User: My target is a 4-carboxymuconolactone decarboxylase from Pseudomonadota, possibly just one domain of it.

Target: MKSGNELTEYGRTIMEKLEPGLADAVSARLGELDADLPRLITDYAFGAVVGRPGIDLKTREMLTVASLITLGHAQPQLELHMRCAMNVGVTKEELLEIVIQMAIYAGVPACMNAITAYRAALAQSQARQ

Starting minibinder: SARRERERQQLLGFAAFVEHDLDEDDLTPGERNFFGLMAPFADLYADQEQAELEAGGDDEERRRYIAILRRLARRLRELARQ

In silico complex, binder last:
């Protein structure tokens, strides 16, 4: 079990792999609401859950993208995680295959909705390069 | 139902994206294939709405939605052929 500082540093490391500057952006924005909120995201979500070694980060992001497509109402988070997926090695071709697959498991409308996020994430990833 | 309404909003959002926001000049072959796969489903959803309209659920909003879905299906087939 990591100590509080070790868990926070690990969580920040994961977040930076997913998108450079993500950890600082979350810390700045959520810290204005409440001083303890950034640590819930950094430590719990990323340090304790996403950072677990049992599945590699690329696979975790593919699962996260599929989950967000299924939920269907978190479009900014879907765009973010499609970018994160590409940052950790998912190709745009693999992302499109995930979108197509979700026609079966999340339904065709969710799949159609996901393509708009996919196109946005590609454009956003290119702009950040 | 809540699921049915969410799906309707997703289809409307996709139709708006295809009609107004899509930059078709840089579509990849995979994306063209995706649009071709979606076209018959847009018609299927329009057929479902048409059946409900004929079963007594006729209103202006439903007729407009059917028209949007039919136009979407036609546009998706055009995109797939480019």
């Amino acid at each position: 079990m990591k100590s509080g500082n070790e868990l926070t540093e690990y969580g920040r490391t994961i977040m930076e792999k997913l998108e450079p500057g993500l950890a600082d952006a979350v810390s700045a924005r959520l810290g204005e609401l409440d001083a303890d909120l950034p640590r819930l995201i950094t430590d719990y979500a990323f340090g304790a859950v996403v950072g677990r070694p049992g599945i590699d980060l690329k696979t975790r992001e593919m699962l996260t993208v599929a989950s967000l497509i299924t939920l269907g109402h978190a479009q900014p988070q879907l765009e973010l995680h499609m970018r994160c997926a590409m940052n950790v090695g998912v190709t745009k071709e693999e992302l499109l295959e995930i979108v197509i697959q979700m026609a079966i498991y999340a339904g065709v409308p969710a799949c159609m909705n996901a393509i708009t996020a996919y196109r946005a994430a590609l454009a956003q990833s290119q702009a950040r390069q | 139902s809540a699921r049915r309404e969410r799906e309707r909003q997703q289809l409307l959002g996709f139709a708006a994206f295809v009609e107004h926001d899509l930059d078709e000049d840089d579509l990849t072959p995979g994306e063209r294939n995706f649009f071709g796969l979606m076209a018959p489903f847009a018609d299927l959803y329009a057929d479902q709405e048409q059946a409900e309209l004929e079963a007594g659920g006729d209103d202006e909003e439903r007729r407009r939605y059917i028209a949007i879905l039919r136009r979407l299906a036609r546009r998706l087939r055009e995109l797939a052929r480019q």

Where does the binder sit?

Expert: Two of its helices and their connecting loop cover a mostly helical, largely hydrophobic patch running from the target's Leu96 to Arg119. Every effect described here comes from comparing modelled complexes, so structures and outcomes alike are computed, not measured.

User: The first candidate is E31D. The binder's Glu31 lies against the target's Tyr118 and forms a salt bridge with Arg119. What happens?

Expert: It is predicted to destabilize the complex, and no reliable pose emerges. Aspartate keeps the charge but may be too short to reach the arginine. The start remains the working design.

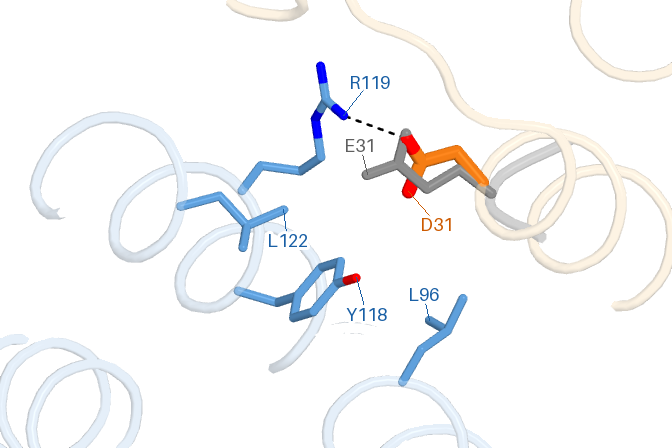
E31D near the target's Tyr118 and Arg119, with the old side chain gray, the new one orange and target residues blue. Dashes in these pictures mark polar contacts in a single prediction; the discussion ignores those that don't recur across predictions.

User: What about Q10I, G30S and E31F together? The binder's Gln10 touches the target's Pro109 and Asn113 and hydrogen-bonds to the Ala110 backbone, while Gly30 grazes Leu96.

Expert: Computed binding drops sharply, leaving the pose uncertain. Losing Glu31's charge is a plausible cause, though no mutation is isolated.

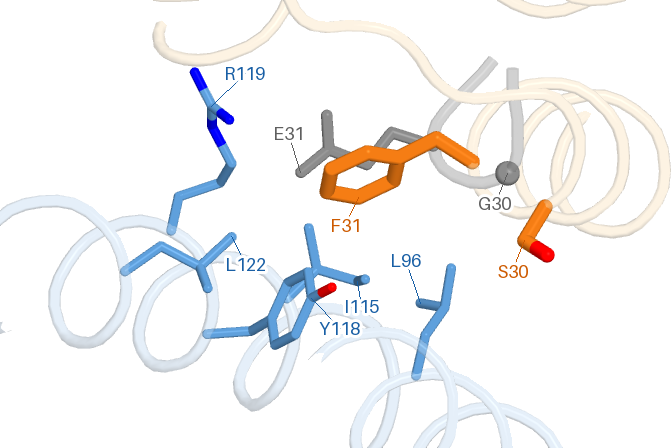
E31F and G30S near the target's Leu96, Tyr118 and Arg119.

User: And Q10F alone, replacing that hydrogen-bonding glutamine?

Expert: Predicted binding holds level, so it is not kept. The ring meets the target's Gly72, Pro109, Ala110 and Asn113, perhaps making up for the lost hydrogen bond.

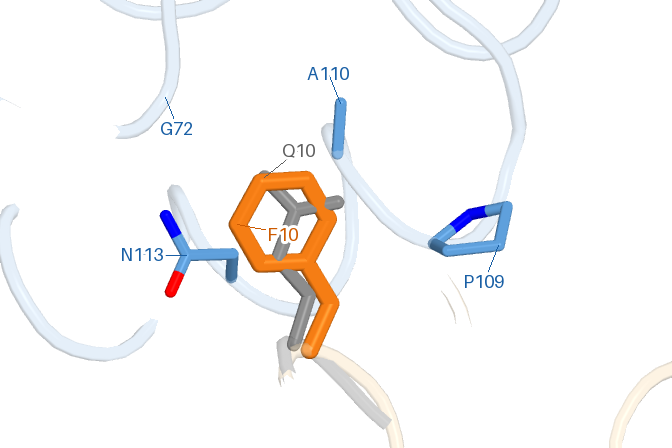
Q10F beside the target's Gly72, Pro109, Ala110 and Asn113.

User: Next come F14L, D23N and L37M. The binder's Phe14 covers the target's Met112 and Ile115, Asp23 makes a backbone hydrogen bond to Arg119, and Leu37 brushes Ile100.

Expert: Computed binding hardly moves, and the start stays. Leu14 touches only Met112, Asn23 retains the bond, and Met37 rests on Ile100. The binder's Leu22 and Phe35 pick up Arg119 and Ile115, so gains may offset losses.

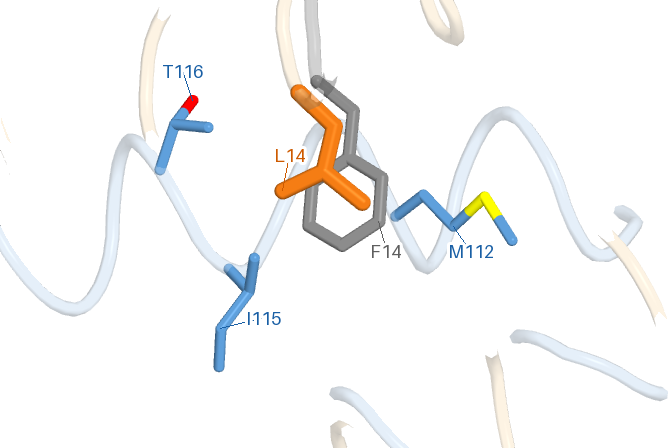
F14L near the target's Met112 and Ile115.

User: How about F34I, F41K and Y45A? The binder's Phe34 nestles among the target's Leu96, Val99, Ile100, Cys111 and Ile115. Phe41 and Tyr45 touch Val108, and Tyr45 also meets Pro109.

Expert: This candidate is predicted to bind far more weakly, without a dependable pose. Removing three rings probably strips too much cover from the hydrophobic patch.

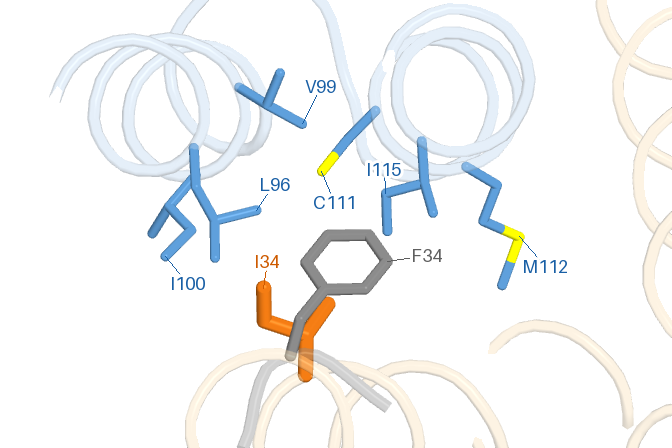
F34I among the target's Leu96, Val99, Ile100, Cys111 and Ile115.

User: What does E31Q do to the binder's salt-bridging glutamate?

Expert: Computed binding goes down, and the binder's placement is unclear. Glutamine has the length without the charge, the reverse of aspartate, suggesting that both matter.

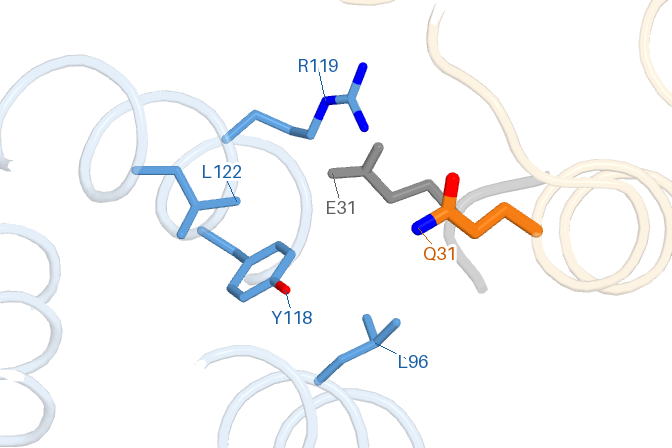
E31Q near the target's Tyr118 and Arg119.

User: And F34Y, on the ring in the target's hydrophobic cluster?

Expert: It is predicted to stabilize the complex and becomes the working design. Tyr34 loses the target's Val99 but keeps its other partners and hydrogen-bonds to the Cys111 backbone, which likely anchors the ring. The binder's Phe17 gains Ile115 and Leu37 settles onto Ile100, though Gln10's hydrogen bond lapses.

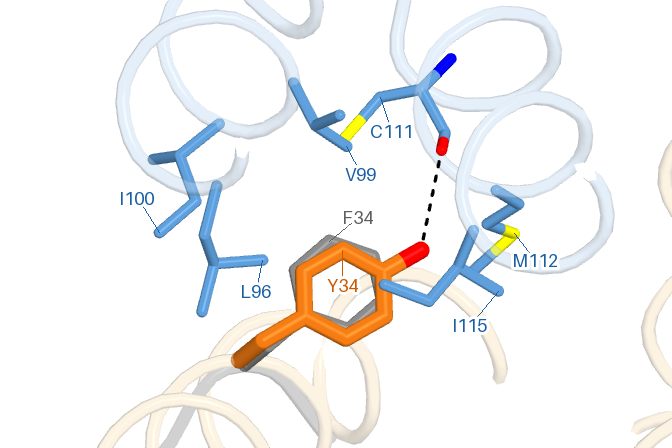
F34Y among the target's Leu96, Ile100, Cys111 and Ile115.

User: Now L11V, F17W and L22F. The binder's Leu11 touches the target's Pro109 and Met112, Phe17 spans Ile115, Thr116 and Arg119, and Leu22 skims Arg119.

Expert: Computed binding rises substantially, and all three carry forward. Val11 and Trp17 keep the same partners, while Phe22 now leans on Arg119. The binder's Gln10 regains its hydrogen bond, and Asp26 loses its salt bridge to Arg119. Aromatic faces pair well with arginine, which may explain the gain, but the credit cannot be divided.

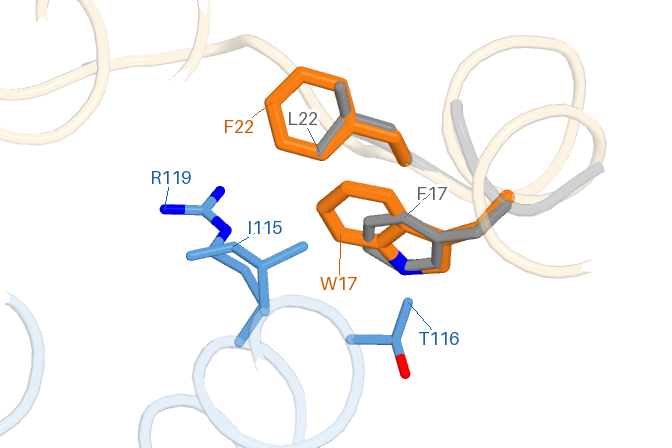
F17W and L22F near the target's Ile115, Thr116 and Arg119.

User: What of Q10H, F41R and A42Y? The binder's Gln10 and Phe41 sit by the target's Pro109 and Val108, and Ala42 just reaches Met112.

Expert: They are predicted to destabilize the complex severely, with no trustworthy pose. A charge beside Val108 or crowding at position 42 could be responsible.

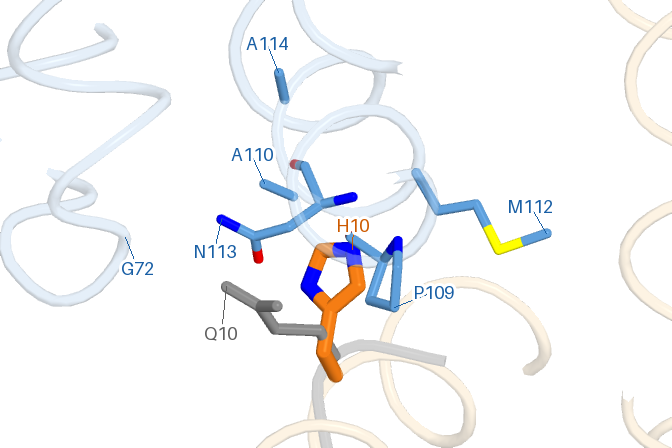
Q10H, overlaid on the earlier design's pose, near the target's Pro109, Ala110 and Asn113.

User: And L27I? The binder's Leu27, in the loop, has no consistent target contact.

Expert: This one is predicted to bind more tightly and joins the working design. Ile27 only grazes the target's Arg119. The binder's Asp26 recovers its salt bridge, while Glu31 keeps its own but stops packing against that arginine. The effect may be indirect, through loop shape.

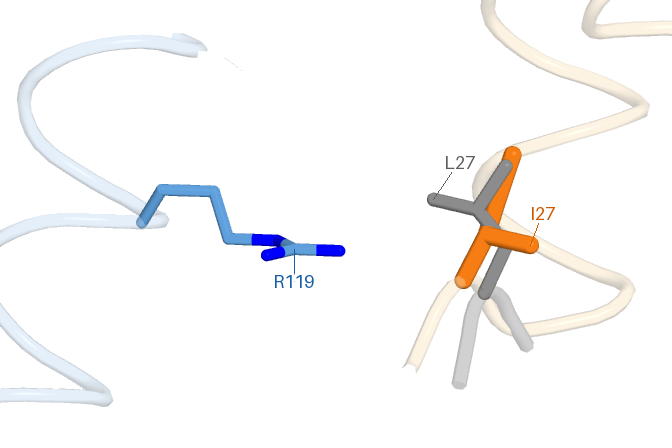
L27I near the target's Arg119.

User: How does W17Y fare, replacing the ring across the target's Ile115, Thr116 and Arg119?

Expert: Predicted binding is essentially unchanged, so Trp17 stays. Tyrosine reaches the same residues, suggesting either ring suffices.

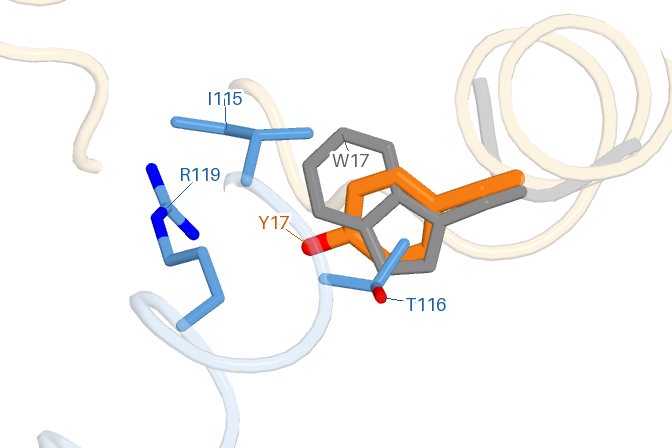
W17Y against the target's Ile115, Thr116 and Arg119.

User: Consider H20E, G30I and Y34F. The binder's His20 has no regular partner, Gly30 brushes the target's Leu96, and Tyr34 fills the cluster, bonded to Cys111.

Expert: Computed binding falls. Glu20 finds no steady partner either, and Ile30 meets the target's Leu96 and Glu97. Phe34 lacks the hydrogen bond and loses Leu96 and Ile100, and the binder's Leu37 also leaves Ile100. That fits a useful tyrosine hydroxyl, although the other mutations may contribute.

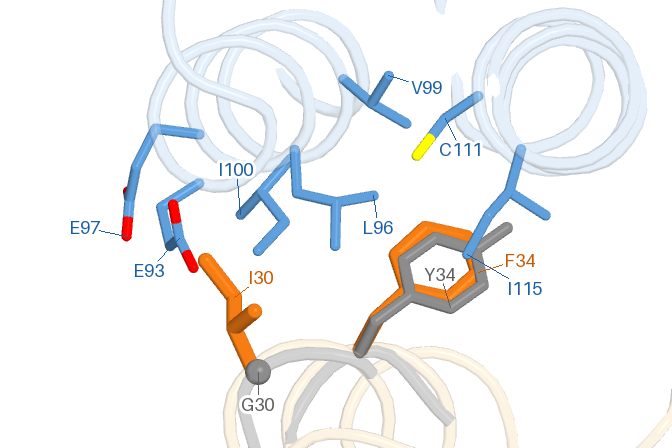
Y34F and G30I near the target's Leu96, Glu97, Ile100 and Cys111.

User: What about Q10M, at the glutamine bonded to the target's Ala110?

Expert: The complex is predicted to be about as stable, and Gln10 remains. Methionine touches the target's Gly72, Pro109 and Asn113. As with phenylalanine, packing seems able to replace the hydrogen bond.

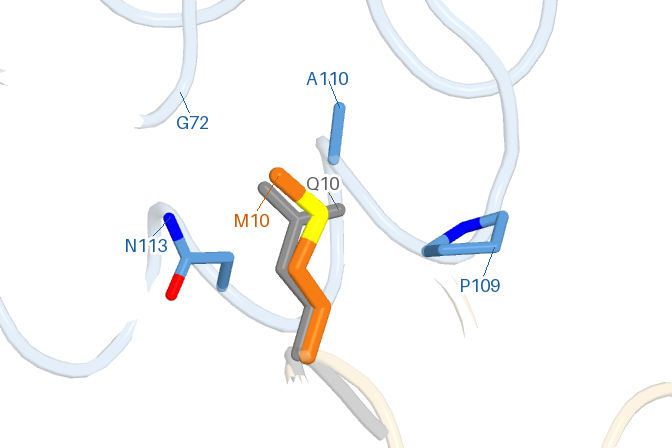
Q10M beside the target's Gly72, Pro109 and Asn113.

User: And F14L, E31Q and Y45F? The old residues contact the target's Met112 and Ile115, Tyr118 and Arg119, and Val108 and Pro109, respectively.

Expert: Much weaker binding is predicted, with no credible pose. E31Q was already unfavorable alone, making it a likely contributor, and the others may add to the loss.

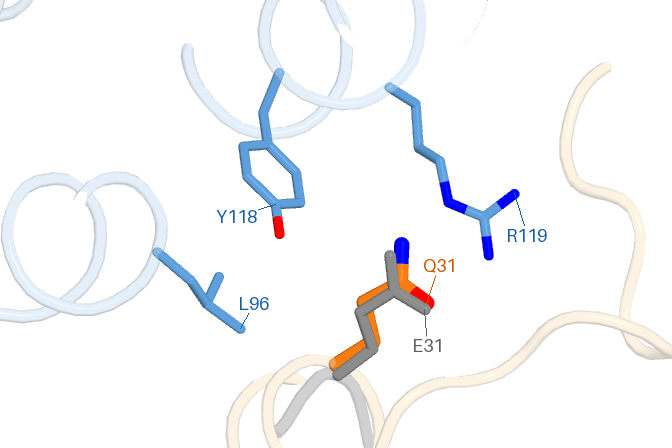
E31Q, overlaid on the earlier design's pose, near the target's Tyr118 and Arg119.

User: Then E31M by itself, again at the salt bridge to the target's Arg119?

Expert: Computed binding declines. Methionine lies along the target's Ile115, Tyr118 and Arg119, but the binder's Asp23 and Asp26 lose their bonds to Arg119, and Tyr34 loses Ile100. Hydrophobic contact apparently cannot replace a charge that may organize this corner.

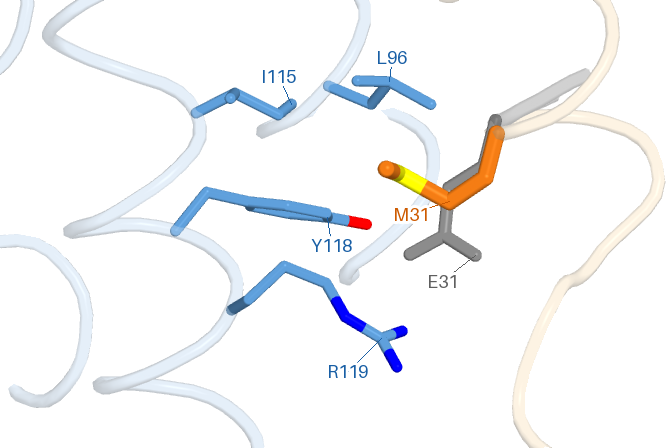
E31M near the target's Ile115, Tyr118 and Arg119.

User: How about R6L, W17N and D26A? The binder's Arg6 skims the target's Leu71, Trp17 covers Ile115, Thr116 and Arg119, and Asp26 pairs with Arg119.

Expert: Together they are predicted to destabilize the complex greatly. Leu6 grazes Leu71 and Gly72, Asn17 offers only a hydrogen bond to Thr116, and Ala26 has no lasting contact. The binder's Asp23 also loses its bond, so stripping partners from Arg119 is a likely cause.

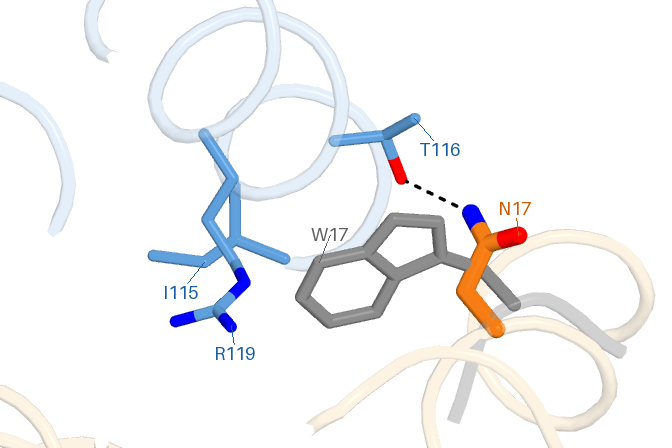
W17N near the target's Ile115, Thr116 and Arg119.

User: And M38Y? The binder's Met38 rests on the target's Cys111 and Met112.

Expert: It is predicted to bind more weakly. Tyr38 hydrogen-bonds to the target's Ile100 backbone and touches Ala103, Val108 and Cys111, but leaves Met112. Flexible methionine may fit better, though the contacts alone do not explain the loss.

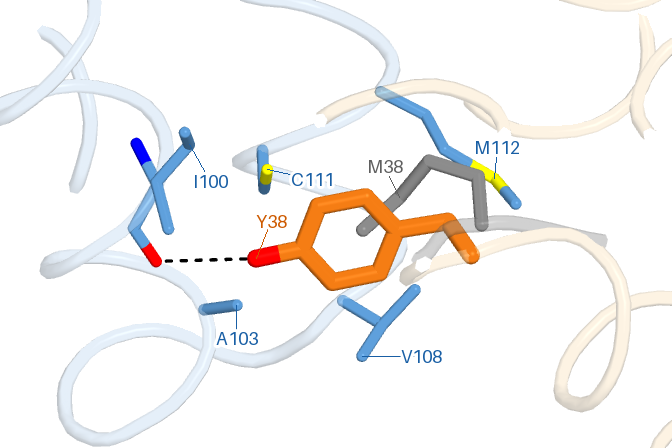
M38Y among the target's Ile100, Ala103, Val108, Cys111 and Met112.

User: Which design comes out best overall?

Expert: The one carrying L11V, F17W, L22F, L27I and F34Y. It is predicted to bind far more tightly than the start, with a confidently modelled interface.

Final design: SARRERERQQVLGFAAWVEHDFDEDDITPGERNYFGLMAPFADLYADQEQAELEAGGDDEERRRYIAILRRLARRLRELARQ

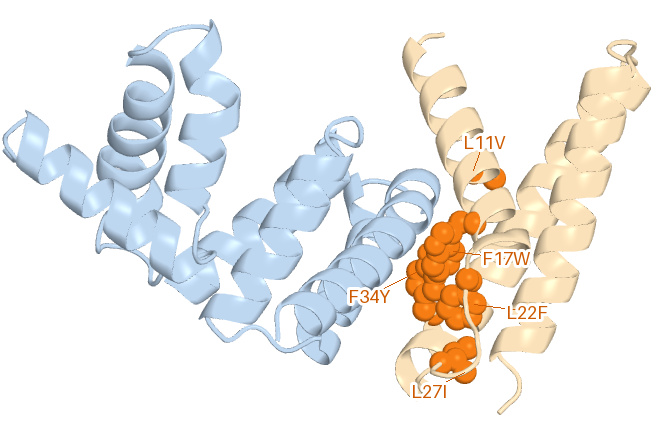
The whole final complex, with the target pale blue, the binder pale orange and side chains differing from the start as orange spheres.

User: So what does this target want from a binder?

Expert: The predictions favor surrounding the target's Arg119 with acids and rings: glutamate at binder position 31, Asp26 nearby, tryptophan or tyrosine at 17, and Phe22, whose individual contribution is untested. Isoleucine at 27 seems to support this loop.

Over the hydrophobic patch, they favor tyrosine at binder position 34, bonded to the target's Cys111 backbone, and methionine at 38. The binder's Val11, Phe14, Leu37, Phe41 and Tyr45 complete the cover, while position 10 accepts glutamine, phenylalanine or methionine.

They argue against shortening or neutralizing Glu31 and against tyrosine at 38. On evidence from combined mutations only, also avoid removing the rings at 17, 34 and 45 or placing a positive charge at 41.